Student: What is the target, and where does the binder sit?

Tutor: It is a carboxymuconolactone decarboxylase-like domain-containing protein from Microbacterium. The site is mostly helical, with acidic side chains beside hydrophobic ones and some adjoining loops. Nothing here rests on measurement: every structure and outcome is predicted.

Student: The target sequence is: MDAPELLRRYCINDPRLAEHHDLSPTMQLDWRTTTLMRIAALIAVSAPEASMRTAVDDAIVAGVSSDEIIAVLDDLVRIVGLPRAVAEAPRIALALGYADDLGIGEGD

The starting minibinder, 91 residues long, is: MSSEEKAREIWEELKRLMKRIIRKNPKDRRKIQDEISKIRREVAEKHEEEGLSQKELLKLYIELFEERFGDYEEDVEDLLDDLKEEVKEID

The predicted pose of the binder on its target:
Amino acid sequence: MDAPELLRRYCINDPRLAEHHDLSPTMQLDWRTTTLMRIAALIAVSAPEASMRTAVDDAIVAGVSSDEIIAVLDDLVRIVGLPRAVAEAPRIALALGYADDLGIGEGD
Amino acid sequence: MSSEEKAREIWEELKRLMKRIIRKNPKDRRKIQDEISKIRREVAEKHEEEGLSQKELLKLYIELFEERFGDYEEDVEDLLDDLKEEVKEID
Repeated sequence: MDAPELLRRYCINDPRLAEHHDLSPTMQLDWRTTTLMRIAALIAVSAPEASMRTAVDDAIVAGVSSDEIIAVLDDLVRIVGLPRAVAEAPRIALALGYADDLGIGEGD
Repeated sequence: MSSEEKAREIWEELKRLMKRIIRKNPKDRRKIQDEISKIRREVAEKHEEEGLSQKELLKLYIELFEERFGDYEEDVEDLLDDLKEEVKEID
């Protein structure tokens, strides 16, 4: 199945989409790109800490640096707004293992 | 299968083992997650220092996981040895 047909199926909410996710892996995006995209999405929806931990693990093993993950948060300000990016920063720090180094978890 | 696809599949196998260990040890869930977070940080720090390939990152993660959890259940060390052999097949 080619990409234009896949897009058409999403546009009409084709019931075969459920089978596609069971049978076909993501195949057009490399591993690094996929992990960065998923972290960005999790920031945008304020995902639970457990989901963010898993996504950061995936990114690190795929070769993404901590600096690149922080850069994703920073770049998203133009989409999610500065207040949301500030609110998500502690979750990123926790996932990266920086919480103790940065003093996150104090009353502020 | 490309080197990246092989590395990604091995990582999915390791994640299944991590989830199994958490599931089978609910009283230690937070402790296990904290230890995994330490592994994540150490792998990330090593990558920043040396610029590791996906193969090298995966190997390091498996080795650190074995150090912390190799004796955690009866078959964990054997499963990790299998993953290490799969990593050798990358490239």

Each step alters the incumbent, the best design so far, and residues are the binder's unless assigned to the target. The first replacements are Gln33 to Gly, Arg40 to Lys and Ile90 to Leu. In helix 2, Gln33 grazes target Arg53, while Arg40 meets target Val56, forms a salt bridge with target Asp57 and hydrogen-bonds to the target's Ala95 backbone. Ile90, in a loop, makes no lasting contact. Does predicted binding improve?

Tutor: No, it declines sharply. The binder adopts another pose, with Lys40 against target Ala62 and Gly33 brushing target Ile60. Lysine may not reproduce arginine's spread of hydrogen bonds, and glycine may loosen the helix.

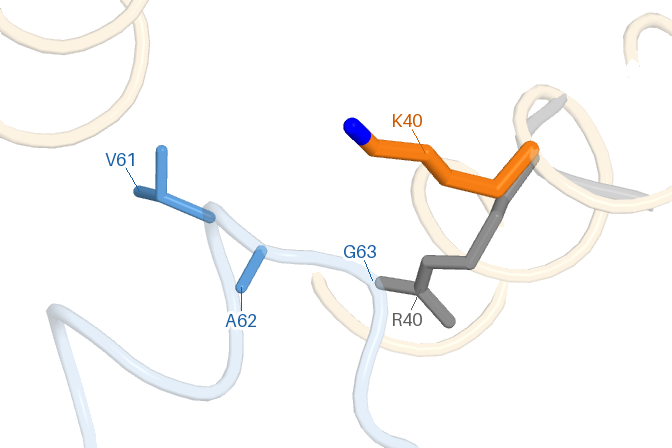
Arg40 to Lys near target Val61, Ala62 and Gly63, with the old binder laid onto the variant's pose, the old side chain gray, the new orange and target residues blue. Here and below, any dashes link polar atoms that lie close in one sampled model; the text goes by what most predictions agree on, which may be fewer bonds.

Student: Next come Lys24 to Arg in helix 1, and Asp34 to Ser and Ser37 to Ala in helix 2. Only Ser37 reaches the target, lightly, at its Arg53. How does engagement change?

Tutor: It is predicted to strengthen, and all three replacements enter the incumbent. Ala37 skims target Leu94 through Gly97, Ser34 grazes target Glu106, and Gln33 settles against target Arg53. Gln54 moves its hydrogen bond from the backbone of target Ala62 to that of target Val61. Removing an acid near an acidic loop may help, as may alanine's preference for helices.

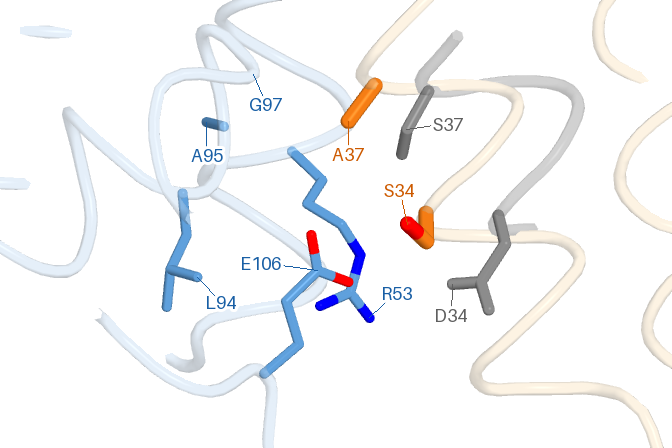
Ser37 to Ala and Asp34 to Ser, with target Arg53, Leu94, Ala95, Gly97 and Glu106.

Student: Glu4, in helix 1, rests on target Trp31, while Ile36 and Lys38 just reach target Asp57 and Asp100, respectively. Would Glu4 to Asp, Ile36 to Asp and Lys38 to Arg be a gain or a loss?

Tutor: A large predicted loss, with no reliable placement of the binder. One possible cause is repulsion between Asp36 and target Asp57.

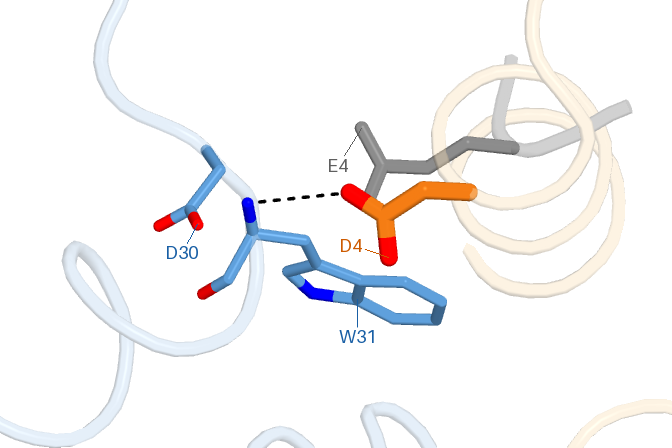
Glu4 to Asp beside target Asp30 and Trp31.

Student: Take Leu14 to Phe, Arg40 to Asn and Arg41 to Ala. Leu14 has no regular target partner, Arg40 pairs with target Asp57, and Arg41 lies against target Gly97 and Tyr98 while bridging to target Asp101. Does this variant retain less affinity?

Tutor: Yes, far less is predicted, and its pose is uncertain. Losing both arginines probably leaves two target acids without partners.

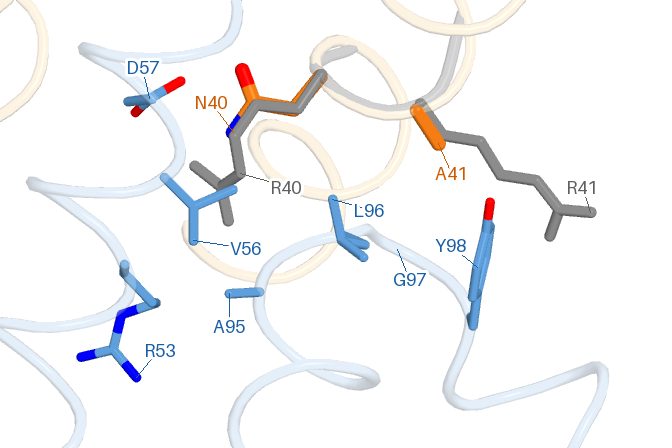
Arg40 to Asn and Arg41 to Ala, laid onto the earlier pose, with target Asp57, Ala95, Gly97 and Tyr98.

Student: Lys15 and Arg40 pair with target Asp58 and Asp57, respectively, and Gln54, in helix 3, contacts target Trp31 and Val61. Do Lys15 to Glu, Arg40 to Phe and Gln54 to Phe improve or worsen binding?

Tutor: They greatly worsen predicted binding, leaving no trustworthy complex. Neither salt bridge could survive, and Glu15 would likely repel target Asp58.

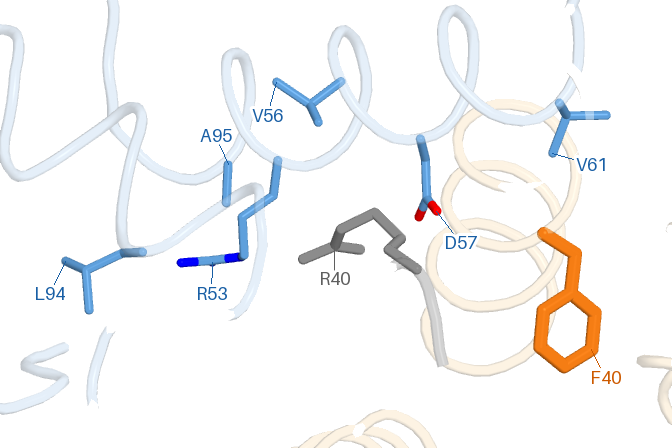
Arg40 to Phe, laid onto the earlier pose, with target Arg53, Val56, Asp57 and Ala95.

Student: Suppose Glu4 to Lys, Arg29 to Lys and Tyr61 to Phe are present. Glu4 touches target Trp31, Arg29 has no stable contact, and Tyr61, in helix 3, leans on target Val61 and hydrogen-bonds to target Asp57. Is this a poorer binder?

Tutor: Yes, a much poorer one in the prediction, without a dependable pose. Phenylalanine lacks the hydroxyl for that hydrogen bond, though the charge reversal at position 4 could also matter.

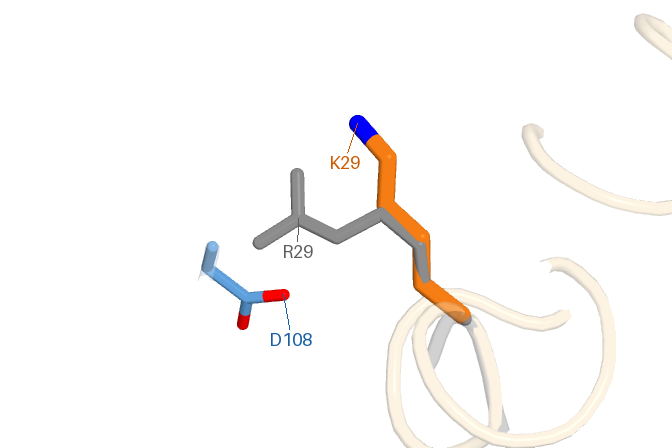
Arg29 to Lys, laid onto the earlier pose, with target Asp108.

Student: Arg8 lies on target Trp31 near target Arg38, Arg30 hydrogen-bonds to the target's Glu106 backbone, and Ala44 meets target Ile60. Does binding improve with Arg8 to Leu, Arg30 to Trp and Ala44 to Glu?

Tutor: No, computed binding falls steeply, and no convincing arrangement emerges. Glu44 may force a charge against a hydrophobic side chain, and Trp30 may lose hold of the target's loop.

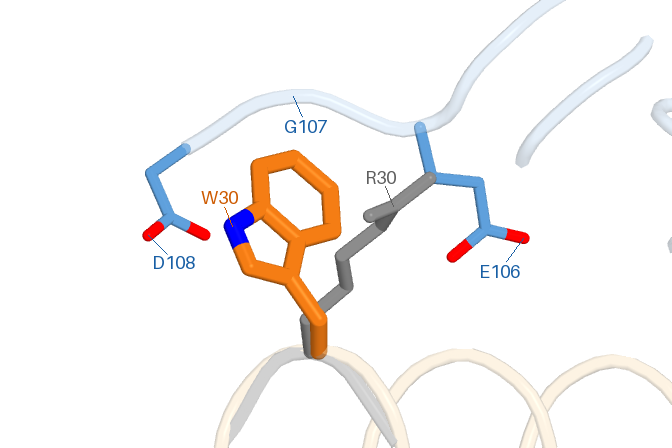
Arg30 to Trp, laid onto the earlier pose, with target Glu106, Gly107 and Asp108.

Student: Arg40 and Tyr61 both hold target Asp57, and Gln54 touches target Trp31. How would Arg40 to Gln, Gln54 to His and Tyr61 to Trp change engagement?

Tutor: They weaken modelled engagement severely, and the pose is unresolved. Target Asp57 loses both a positive partner and a hydroxyl, a plausible cause.

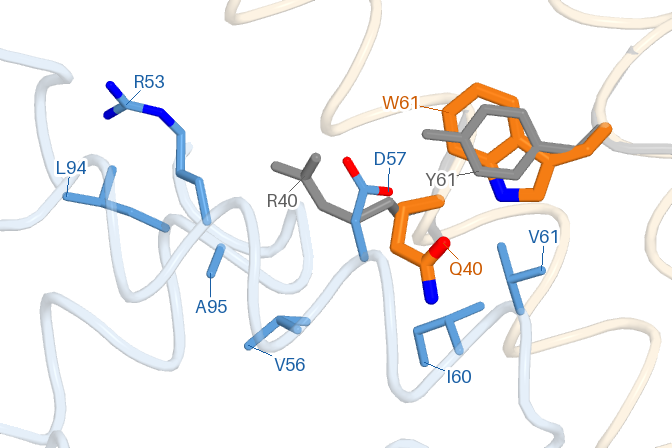
Arg40 to Gln and Tyr61 to Trp, laid onto the earlier pose, with target Asp57, Ile60, Val61 and Ala95.

Student: This step brings Glu4 to Asn, Lys15 to Arg and Glu48 to Tyr. The old residues sit by target Trp31, Asp58 and Asp67, respectively. A gain or a loss?

Tutor: A predicted loss. Asn4 only grazes target Trp31, Arg15 keeps the salt bridge and adds contact with target Thr54, and Tyr48 finds no steady partner. Reduced cover of the tryptophan may outweigh any relief of repulsion at position 48.

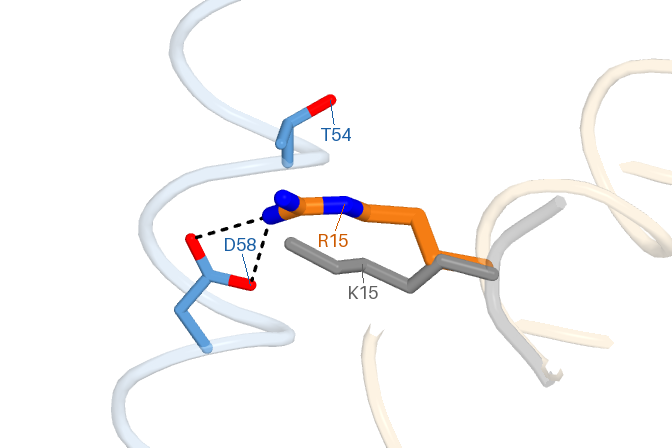
Lys15 to Arg, with target Thr54 and Asp58.

Student: Glu4 and Arg8 both touch target Trp31, and Arg41 pairs with target Asp101. Is less affinity retained with Glu4 to Gln, Arg8 to Gln and Arg41 to Glu?

Tutor: Yes, much less is expected, and the binder cannot be placed reliably. Glu41 probably turns attraction to target Asp101 into repulsion.

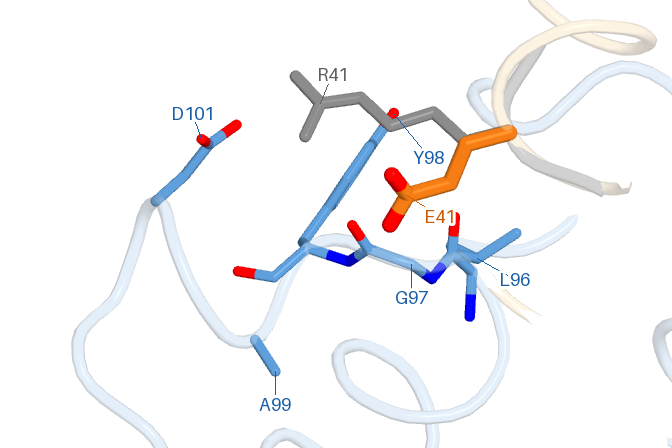
Arg41 to Glu, laid onto the earlier pose, with target Gly97, Tyr98 and Asp101.

Student: What about Arg30 to Thr, Arg40 to Ser and Glu48 to Asp? The arginines hold target Glu106 and Asp57, and Glu48 lies near target Asp67. Does binding improve or worsen?

Tutor: It is predicted to worsen greatly, with no credible pose. Threonine and serine are probably too short to replace the arginines' bonds.

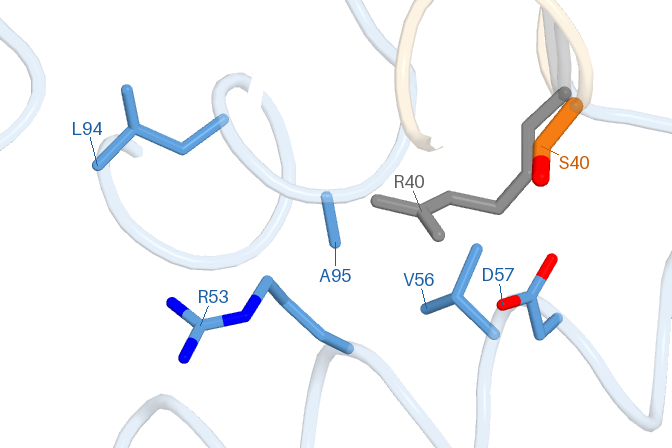
Arg40 to Ser, laid onto the earlier pose, with target Arg53, Val56, Asp57 and Ala95.

Student: Suppose helix 1 carries Ala7 to Leu, Arg8 to Gln and Trp11 to Leu. All three old residues touch target Trp31, Ala7 only faintly. Trp11 also covers target Asp57, Asp58 and Val61, hydrogen-bonding to that Asp58. Is the binder poorer?

Tutor: No, it is predicted to be better, and becomes the incumbent. All three new residues lie against target Trp31, and Leu11 still meets target Asp58 and Val61. Lys15 gains a hydrogen bond to the target's Thr54 backbone. Better packing around the tryptophan and less repulsion from target Arg38 may outweigh the costs, which include Glu12 approaching target Asp58 and Ala44 leaving target Ile60.

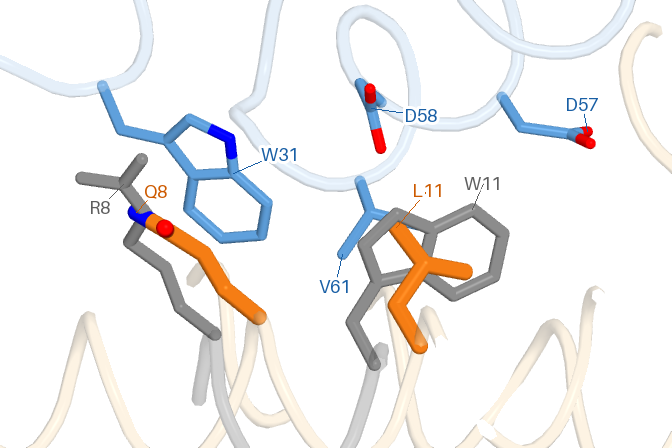
Trp11 to Leu and Arg8 to Gln, with target Trp31, Asp57, Asp58 and Val61.

Student: Glu4 and Gln8 rest on target Trp31, and His47, in helix 2, hydrogen-bonds to the target's Gly63 backbone. Do Glu4 to Tyr, Gln8 to Trp and His47 to Ser improve on the incumbent?

Tutor: No, predicted binding drops sharply. Both aromatics touch target Trp31, but Ser47 makes no lasting contact, and Arg41 no longer nestles against target Gly97. Losing the histidine's reach may contribute.

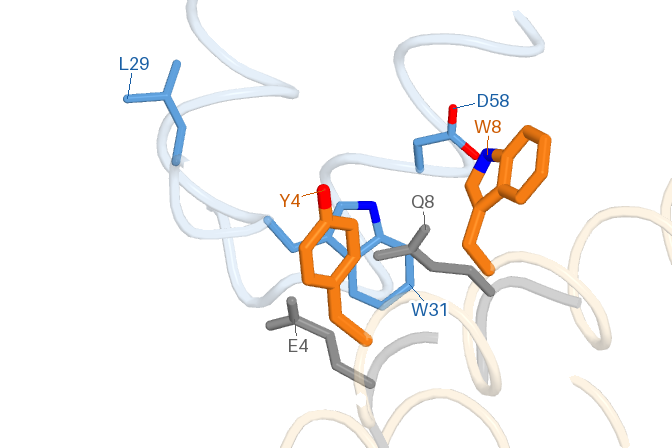
Glu4 to Tyr and Gln8 to Trp, with target Leu29, Trp31 and Asp58.

Student: Leu11 contacts target Trp31, Asp58 and Val61, Lys19 brushes target Thr54, and Ala37 skims target Leu94 through Gly97. How do Leu11 to Phe, Lys19 to Glu and Ala37 to Thr change engagement?

Tutor: Computed engagement weakens. Phe11 exchanges target Trp31 for target Asp57, Glu19 has no steady partner, and Thr37 keeps the same light contacts. Lys15 loses target Thr54, perhaps displaced by the larger ring.

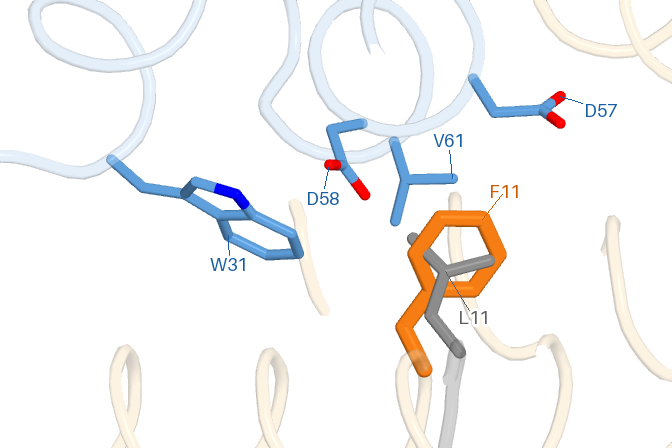
Leu11 to Phe, with target Trp31, Asp57, Asp58 and Val61.

Student: Consider Leu11 to Trp, Ile22 to Ala and Gln54 to Gly. Leu11 sits as before, Ile22 is off the interface, and Gln54 now touches target Trp31 and hydrogen-bonds to the target's Ala62 backbone. Gain or loss?

Tutor: A predicted loss. Trp11 regains its bond to target Asp58, but Gly54 loses contact and Lys15 again leaves target Thr54. Bulk at position 11 may disturb that lysine, though removing Gln54 could equally explain the result.

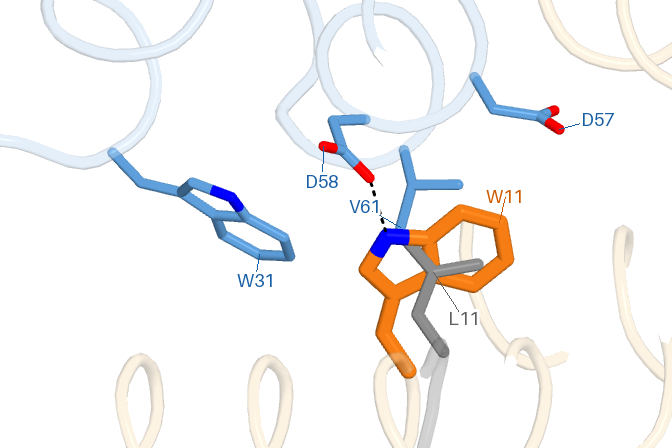
Leu11 to Trp, with target Trp31, Asp57, Asp58 and Val61.

Student: Val43 meets target Ile60, Leu58 and Tyr61 cover target Val61, and Tyr61 bonds to target Asp57. Do Val43 to Ala, Leu58 to Lys and Tyr61 to Ala leave less affinity?

Tutor: Yes, far less by prediction, with no secure pose. Shrinking two side chains and charging another probably dismantles the hydrophobic contact.

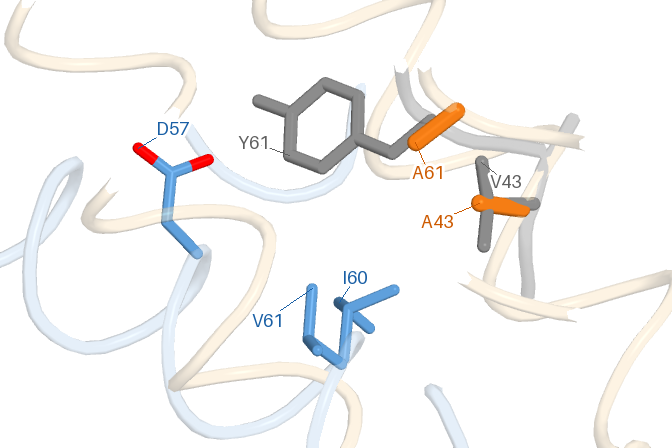
Tyr61 to Ala and Val43 to Ala, laid onto the earlier pose, with target Asp57, Ile60 and Val61.

Student: Which design is best overall?

Tutor: The incumbent carrying Ala7 to Leu, Arg8 to Gln, Trp11 to Leu, Lys24 to Arg, Asp34 to Ser and Ser37 to Ala. It is predicted to bind far better than the start, with a confidently modelled interface.

Its sequence is: MSSEEKLQEILEELKRLMKRIIRRNPKDRRKIQSEIAKIRREVAEKHEEEGLSQKELLKLYIELFEERFGDYEEDVEDLLDDLKEEVKEID

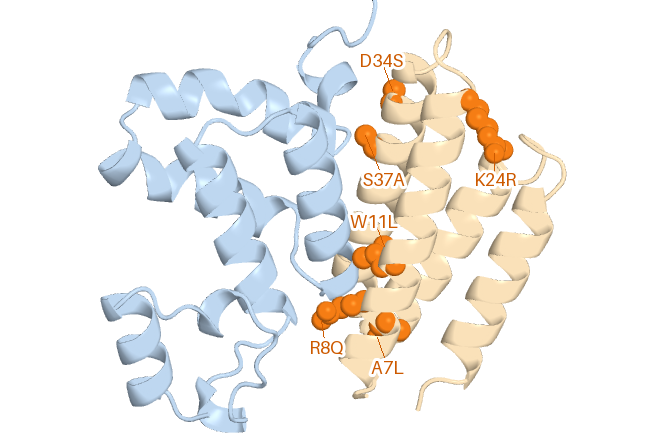
The whole final complex, with the target pale blue, the binder pale orange and side chains that differ from the start as orange spheres.

Student: What does this target want from a binder?

Tutor: The predictions favor positive partners for its acids: Lys15 for target Asp58, Arg40 for target Asp57, supported by Tyr61's hydroxyl, and Arg41 for target Asp101. They favor leucines at 7 and 11 with a neutral Gln8 around target Trp31, and hydrophobic cover from Val43, Leu57, Leu58 and Tyr61 over target Ile60 and Val61. Arg30, His47 and Gln54 supply polar side chains long enough to reach the target's backbone.

Because replacements come in groups, individual roles remain inferences. Still, every step replacing Arg40, Arg41, Tyr61 or Glu4 fares worse. The predictions favor keeping those, and avoiding new acids facing the target's acids, charges on its hydrophobic patch and aromatic bulk at position 11.